A tyrosine flanked by acidic residues on one helix marks this site on nucleoside 2-deoxyribosyltransferase from Candidatus Paceibacterota. A neighboring strand offers its backbone edge to the binder, a nanobody. All complexes here are computer models, and the binding outcomes drawn from them are predictions, not measurements.

Target: MKIFFSTSPRAKQDYSQEIERIYSYLDKNGLQLTDEIIRNVTEDEFYSWNDAQRKKYYVNTMHAIKKADICIFEATYPSLGVGHLINQALINGKPVITMYTNGKKPFMLDSADIDKITLVEYDKTNLETVLSSALEYAKEDSDVRFDFLISAAIGRYLNWISRVKKIPRSVFLRGMIEERMKADAEYGEV

Starting nanobody: QVQLQESGGGLVQAGGSLRLSCAASGRTSSIRAMGWFRQAPGTEREFVAAINVRTGPTYYADSVKGRFTISIDKAKNTVYLQMNSLKPEDTAVYYCAALVIRRGAQGEFYWGQGTQVTVSS

Predicted structure:
Amino acid sequence: MKIFFSTSPRAKQDYSQEIERIYSYLDKNGLQLTDEIIRNVTEDEFYSWNDAQRKKYYVNTMHAIKKADICIFEATYPSLGVGHLINQALINGKPVITMYTNGKKPFMLDSADIDKITLVEYDKTNLETVLSSALEYAKEDSDVRFDFLISAAIGRYLNWISRVKKIPRSVFLRGMIEERMKADAEYGEV
Amino acid sequence: QVQLQESGGGLVQAGGSLRLSCAASGRTSSIRAMGWFRQAPGTEREFVAAINVRTGPTYYADSVKGRFTISIDKAKNTVYLQMNSLKPEDTAVYYCAALVIRRGAQGEFYWGQGTQVTVSS
């Protein structure tokens, strides 16, 4: 199982131990990281990058998100960059785990109401318990494979809308079905 | 939605043992982890032990490792804390906690009322 993990490089000033504990947990449990860029860069190095380096980082990060089965974010430090990556993970149909501590709940994520976001608070003593529980939940809610035949006309439409919206055909189809699920009151009684 | 009922606290001499119980009721199917925290007067609440109720991994604070054992009876939705070799420093109110994760919602901690453990020297 492949994991994308990220956080703000600015979080390293106050939360470096928590960040390293997350990386260590993933390593010890045989979870393959899709990248380790944030682990290996200092805050000063990251924010001194030129435009070419920033573009390379962004391209590589998008690729790493696309490869992942689950995306994890430590979001205690407020960051527009982390917020953007969370949104990109959701656009790519990835389950998202968002972790925070010290009551520093990510402000805008509460209102997102996206079924693929698991928002959990941890503390310095229970991080691994919270992380393992969130991962178990995300695995149980992971996608199942489903195949069926489609007409050539449907196939051409899916290719067209995928190009127009710049999203995978499967993401478009899942989105349509998920909207129908939300509208079907008898199915999704909560 | 989830109610936690603790029992088993009391007074014990140093070196003795106690077993705490925490029974969960209500909408228990969404519980992912259960565990114990403790708080002594004038201190912050601290983690003691936890168990992932579906897969079984356990976690312990360094201060209790080797002396305390957490376990679960899944049929009864009950978590136990076996506390051996008790020390006066273990004196605290012990709280049961449950972590609930549901689709589309923030993870929630539910707490019991607490049970007093007092270890006399």

Numbering is sequential along each chain. The nanobody's CDR1 and CDR2 face the target helix around Tyr137, while CDR3 reaches both helix and strand. Each candidate is compared with the baseline, the best design so far.

## Candidate 1: Position 99

Leu99Tyr in CDR3 is predicted to stabilize the complex. Leucine touches target Val130, whereas tyrosine also reaches Ser133, so the larger ring probably covers the helix better. It joins the baseline.

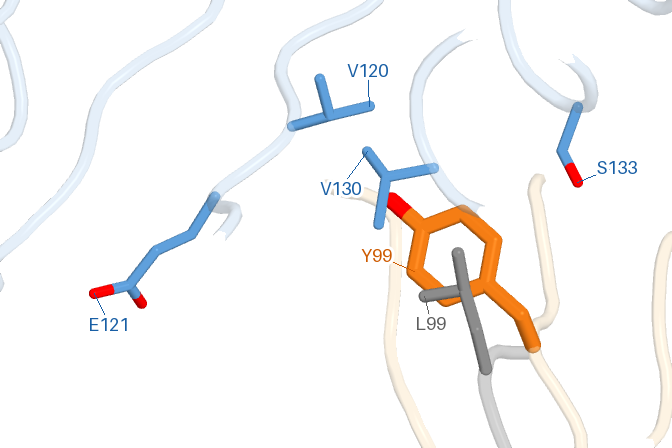
Leu99Tyr beside target Val130 and Ser133, with the old side chain gray, the new one orange and target residues blue. Dashes in these pictures mark polar contacts in a single prediction; only those that persist from model to model count as bonds in the text.

## Candidate 2: Positions 32 and 50

With Arg32Ser in CDR1 and Ala50Leu in CDR2, predicted affinity falls sharply. Arginine lies against target Ser133 and Tyr137 and pairs with Glu136 and Glu140; serine only grazes Ser133. Leucine's closer contact with target Thr129 apparently cannot compensate.

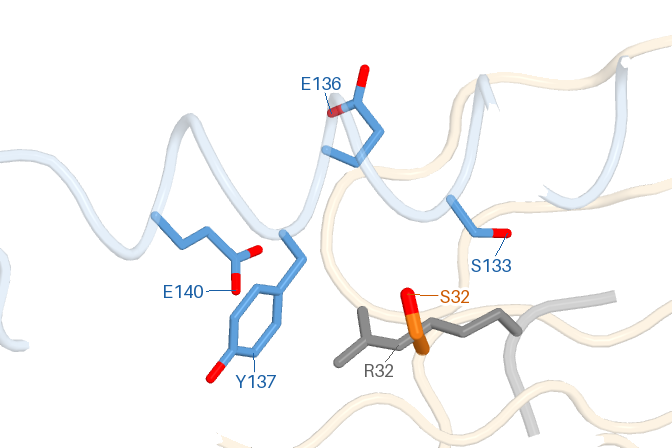
Arg32Ser near target Ser133, Glu136, Tyr137 and Glu140.

## Candidate 3: Positions 27 and 99

Arg27Gln in CDR1 and Tyr99Lys are expected to hurt badly. No reliable pose emerges. Possible causes are the loss of arginine's salt bridge to target Glu189 and the placement of a charge beside hydrophobic target Val130.

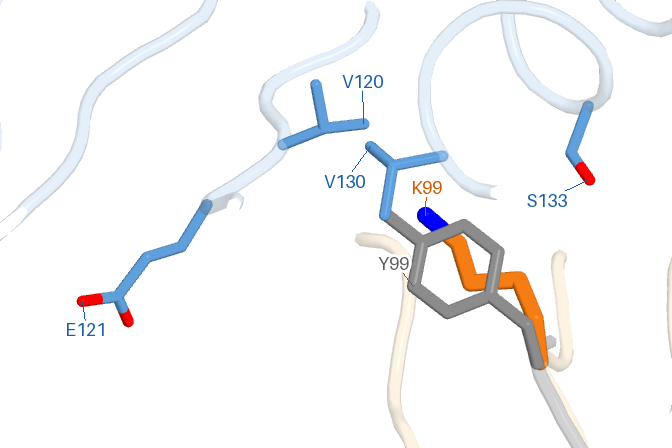
Tyr99Lys, overlaid on the baseline pose, near target Val130 and Ser133.

## Candidate 4: Positions 32, 54 and 109

Arg32Asp, Arg54Phe in CDR2 and Phe109Ser in CDR3 are predicted to destabilize the complex severely. The pose becomes uncertain. Both arginines pair with target Glu140 in the baseline, and aspartate would likely repel it. Serine also removes the ring contacting target Asn126 and Val130.

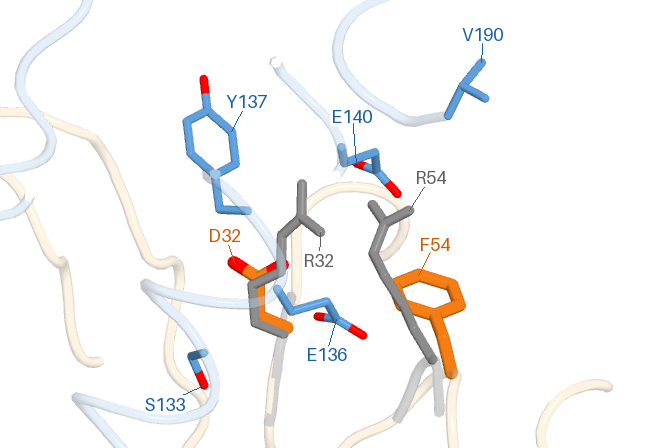
Arg32Asp and Arg54Phe, overlaid on the baseline pose, near target Glu136 and Glu140.

## Candidate 5: Position 32

Arg32Phe leaves predicted affinity about level. Phenylalanine cannot form salt bridges but rests against the same target residues, Ser133, Glu136, Tyr137 and Glu140. Surface coverage seems able to replace charge here. The baseline keeps arginine.

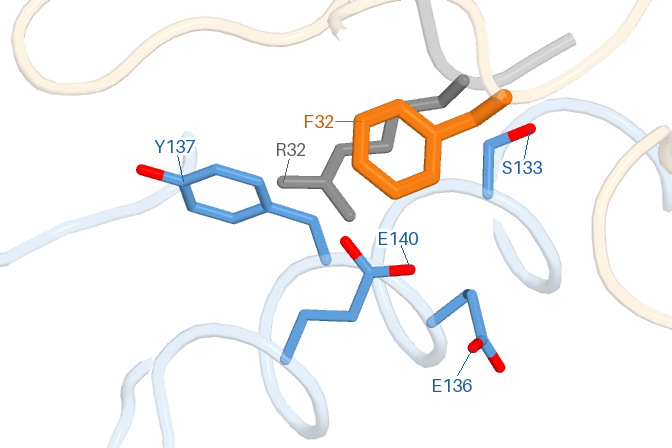
Arg32Phe against target Ser133, Glu136, Tyr137 and Glu140.

## Candidate 6: Positions 106 and 109

Predicted affinity rises with Gln106Glu and Phe109Trp, both in CDR3. Glutamate retains glutamine's hydrogen bond to target Tyr100 and contact with Leu119, and adds a salt bridge to Lys105 despite the like charge of nearby Glu121. Tryptophan keeps target Asn126 but loses Val130. The salt bridge is a plausible cause, though neither mutation is tested alone. Both carry forward.

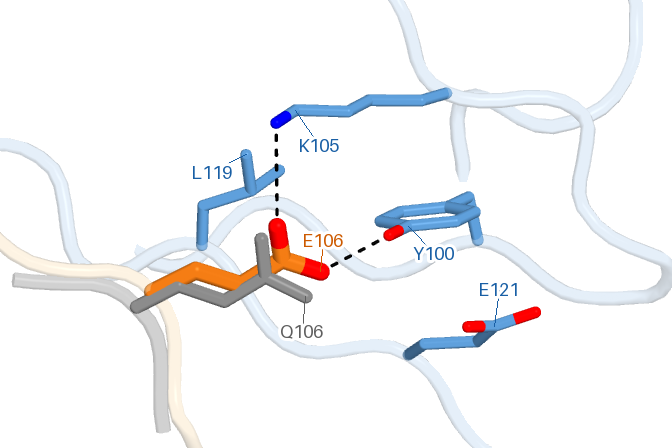
Gln106Glu among target Tyr100, Lys105, Leu119 and Glu121.

## Candidate 7: Position 101

Ile101Thr in CDR3 is expected to hurt greatly. Isoleucine nestles among target Thr118, Ser133, Ala134 and Tyr137. Smaller, polar threonine yields no dependable pose, suggesting that this spot needs hydrophobic bulk.

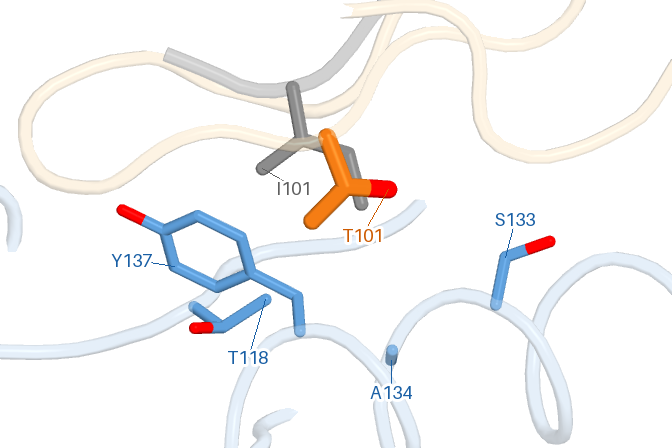
Ile101Thr near target Thr118, Ser133, Ala134 and Tyr137.

## Candidate 8: Positions 30, 32 and 56

Ser30Ile and Arg32Phe in CDR1, with Gly56Thr in CDR2, are expected to help. Phenylalanine again trades salt bridging for broad contact around target Tyr137, while neither Ile30 nor Thr56 touches the target steadily. Since Arg32Phe alone was neutral in an earlier baseline, the contacts do not explain the gain. All three enter the baseline.

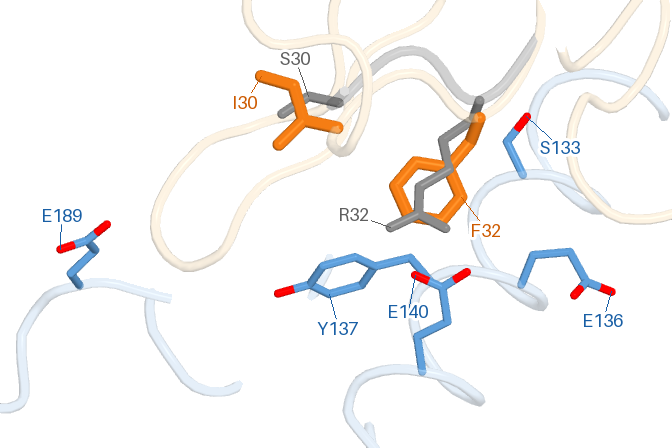
Arg32Phe and Ser30Ile with target Ser133, Glu136, Tyr137, Glu140 and Glu189.

## Candidate 9: Position 53

Val53Thr in CDR2 makes little predicted difference. Neither of these similarly shaped side chains has a lasting target contact, and valine stays.

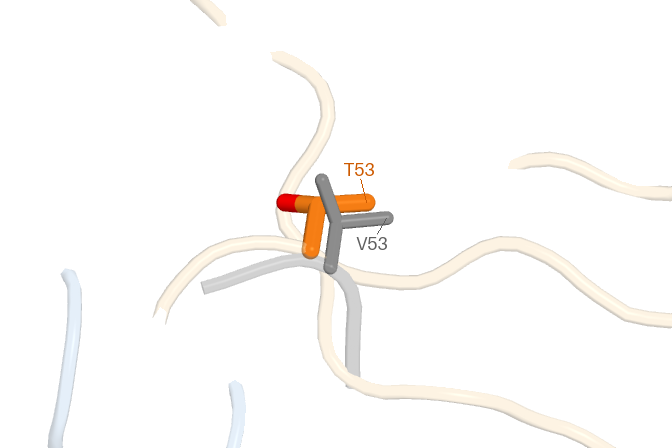
Val53Thr, with no target residue close enough to draw.

## Candidate 10: Positions 54, 55 and 104

Arg54Leu and Thr55Asn in CDR2, plus Gly104Ala in CDR3, send predicted affinity steeply down. Asparagine gains a hydrogen bond to target Glu136, and alanine meets Asp115. However, leucine gives up the salt bridge to target Glu140, and binder Arg103 loses its bridge to Asp141. These lost charge pairs may outweigh the gains.

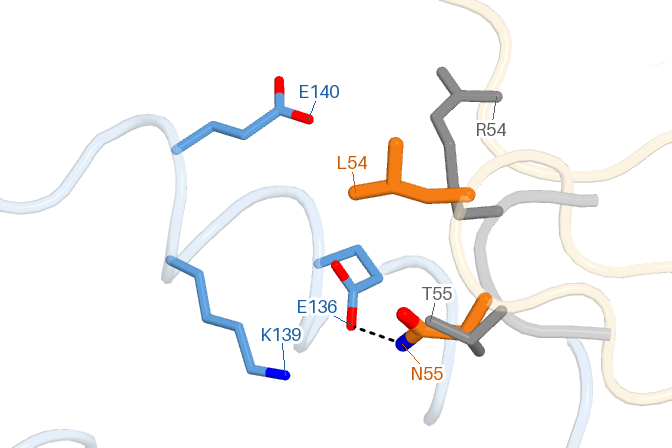
Arg54Leu and Thr55Asn near target Glu136, Lys139 and Glu140.

## Candidate 11: Positions 55, 99 and 107

A large predicted destabilization follows Thr55Lys, Tyr99Ile and Gly107Leu. Lysine reaches target Glu140, but isoleucine only brushes Ser133, where tyrosine also covered Val120 and Val130. Leucine in CDR3 now contacts those valines and keeps glycine's backbone hydrogen bond to target Leu119. Its bulk may cause the accompanying shift in pose, in which binder Asn52 loses a hydrogen bond to target Ser132.

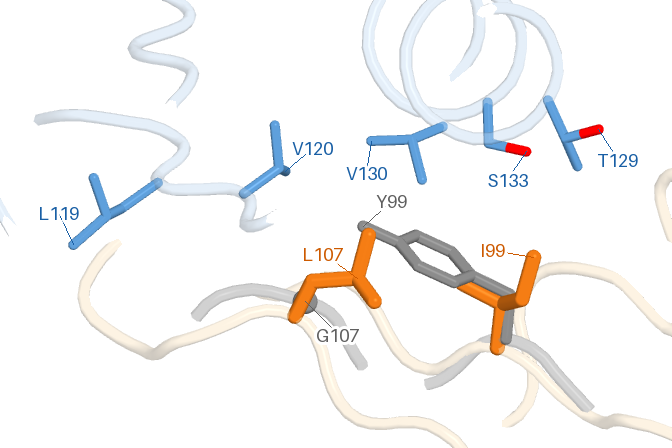
Tyr99Ile and Gly107Leu near target Leu119, Val120, Val130 and Ser133, with the old binder overlaid on the new pose.

## Candidate 12: Positions 59, 101 and 104

Predicted affinity falls with Tyr59Ile in CDR2, Ile101Leu and Gly104Trp. Ile59 keeps target Glu128 but loses Thr129 and the hydrogen bond to Ser132, while Leu101 no longer meets Ala134. Tryptophan adds contacts with target Asp115, Glu178, Met181 and Lys182, which apparently do not offset the poorer fit along the helix.

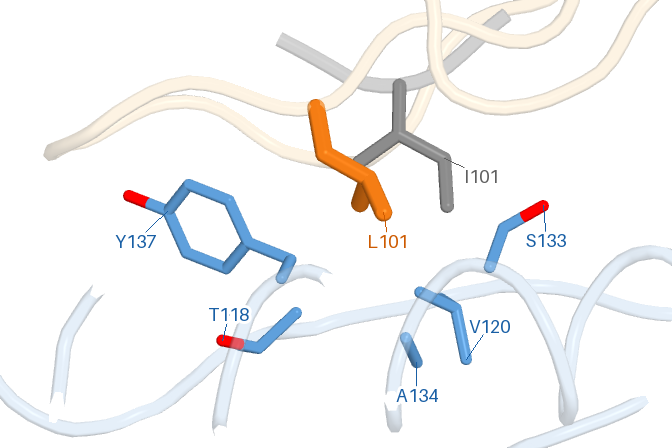
Ile101Leu near target Ser133, Ala134 and Tyr137.

## Candidate 13: Positions 52 and 103

Asn52Arg in CDR2 and Arg103Ser in CDR3 are predicted to destabilize the complex strongly. No trustworthy pose remains. Asn52 normally hydrogen-bonds to target Ser132, including its backbone, and arginine may be too long for that. Serine cannot reproduce Arg103's salt bridge to target Asp141 and is unlikely to reach Asp115.

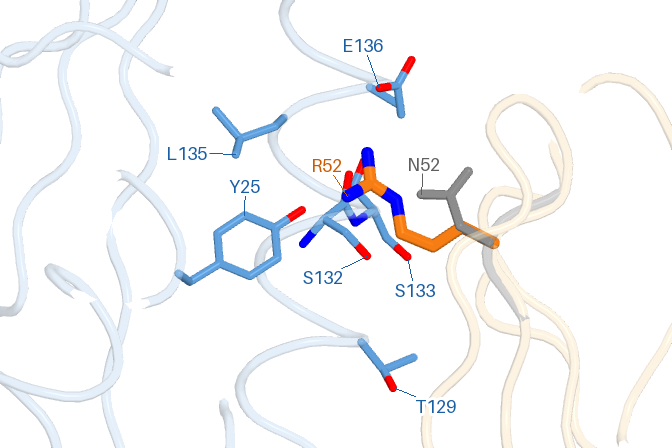
Asn52Arg, overlaid on the baseline pose, near target Ser132, Ser133 and Glu136.

## Candidate 14: Position 109

Trp109Gln causes a steep drop in predicted affinity. Tryptophan leans on target Thr129 in this baseline, and glutamine produces no convincing pose. A flexible, polar chain probably cannot replace the ring's broad surface.

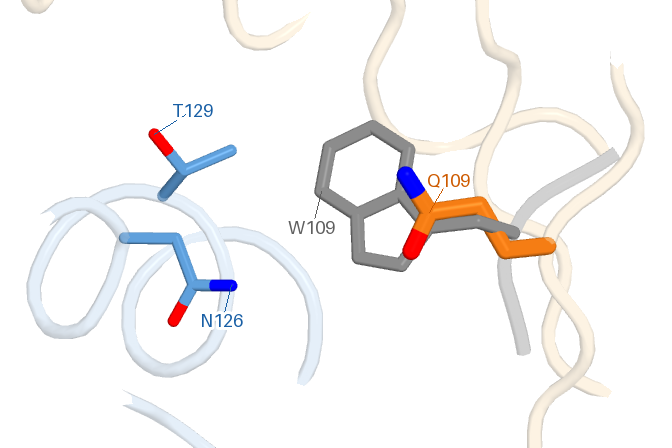
Trp109Gln, overlaid on the baseline pose, near target Asn126 and Thr129.

## Candidate 15: Positions 52, 102 and 106

Asn52Ser, with Arg102Phe and Glu106Met in CDR3, is expected to hurt. Serine loses the hydrogen bonds to target Ser132. Methionine touches target Lys105 and Leu119 but forfeits the salt bridge and the hydrogen bond to Tyr100. Either residue at 102 merely skims target Tyr137, so the polar losses are the likelier cause.

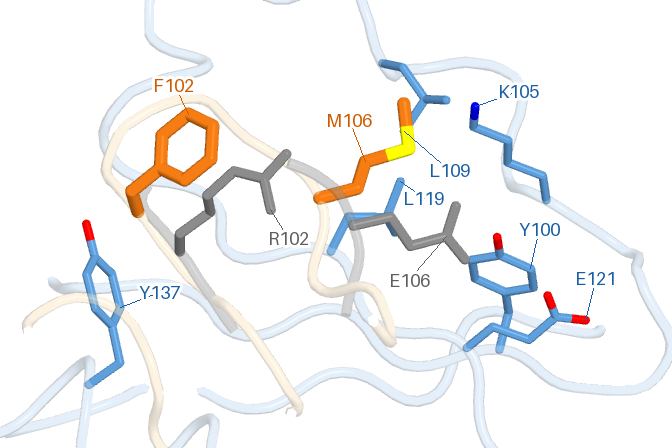
Glu106Met and Arg102Phe with target Tyr100, Lys105, Leu119 and Tyr137.

## Candidate 16: Positions 52, 102 and 104

For Asn52Gln, Arg102Glu and Gly104Asp, predicted affinity falls a long way. The model finds no reliable pose. Glutamine's extra length may spoil the hydrogen bonds to target Ser132, and the new acids may be repelled by the acidic target surface, particularly Asp115 beside binder position 104.

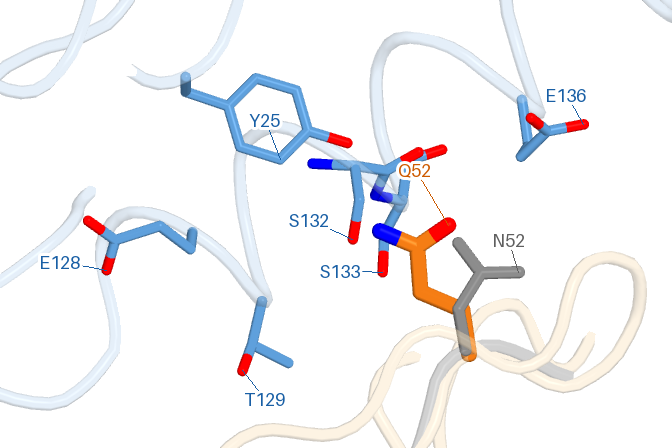
Asn52Gln, overlaid on the baseline pose, near target Thr129, Ser132 and Glu136.

## The resulting design

Candidate 8 is the best overall, carrying Ser30Ile, Arg32Phe, Gly56Thr, Leu99Tyr, Gln106Glu and Phe109Trp. Its interface is modeled with confidence, and its predicted affinity is far above that of the starting nanobody.

Final nanobody: QVQLQESGGGLVQAGGSLRLSCAASGRTSIIFAMGWFRQAPGTEREFVAAINVRTTPTYYADSVKGRFTISIDKAKNTVYLQMNSLKPEDTAVYYCAAYVIRRGAEGEWYWGQGTQVTVSS

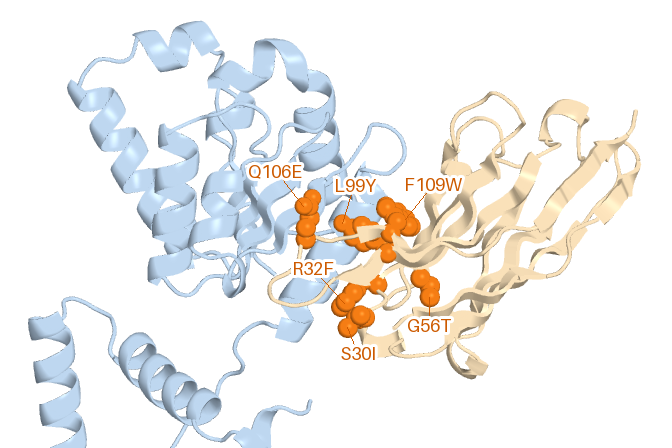
The final complex, with the target pale blue, the binder pale orange and the mutated side chains as orange spheres.

## What this target wants

The predictions favor hydrophobic and aromatic coverage of the helix. Single mutations support tyrosine at binder position 99, over target Val130 and Ser133; isoleucine at 101, against Ala134 and Tyr137; and a large ring at 109, near Thr129. Position 32 accepts arginine or phenylalanine across target Tyr137.

The evidence for polar contacts comes from combined mutations and is less certain. It favors binder Asn52 and Tyr59 hydrogen-bonding to target Ser132, binder Arg54 and Arg103 pairing with target Glu140 and Asp141, and binder Glu106 meeting target Tyr100 and Lys105. Glycine at 107 bonds to the target strand without needing room for a side chain.

The models argue against small or polar replacements at 101 and 109, and more tentatively against shrinking 32 or 99, resizing Asn52, adding bulk at 107, or placing acids near the target's acidic patches.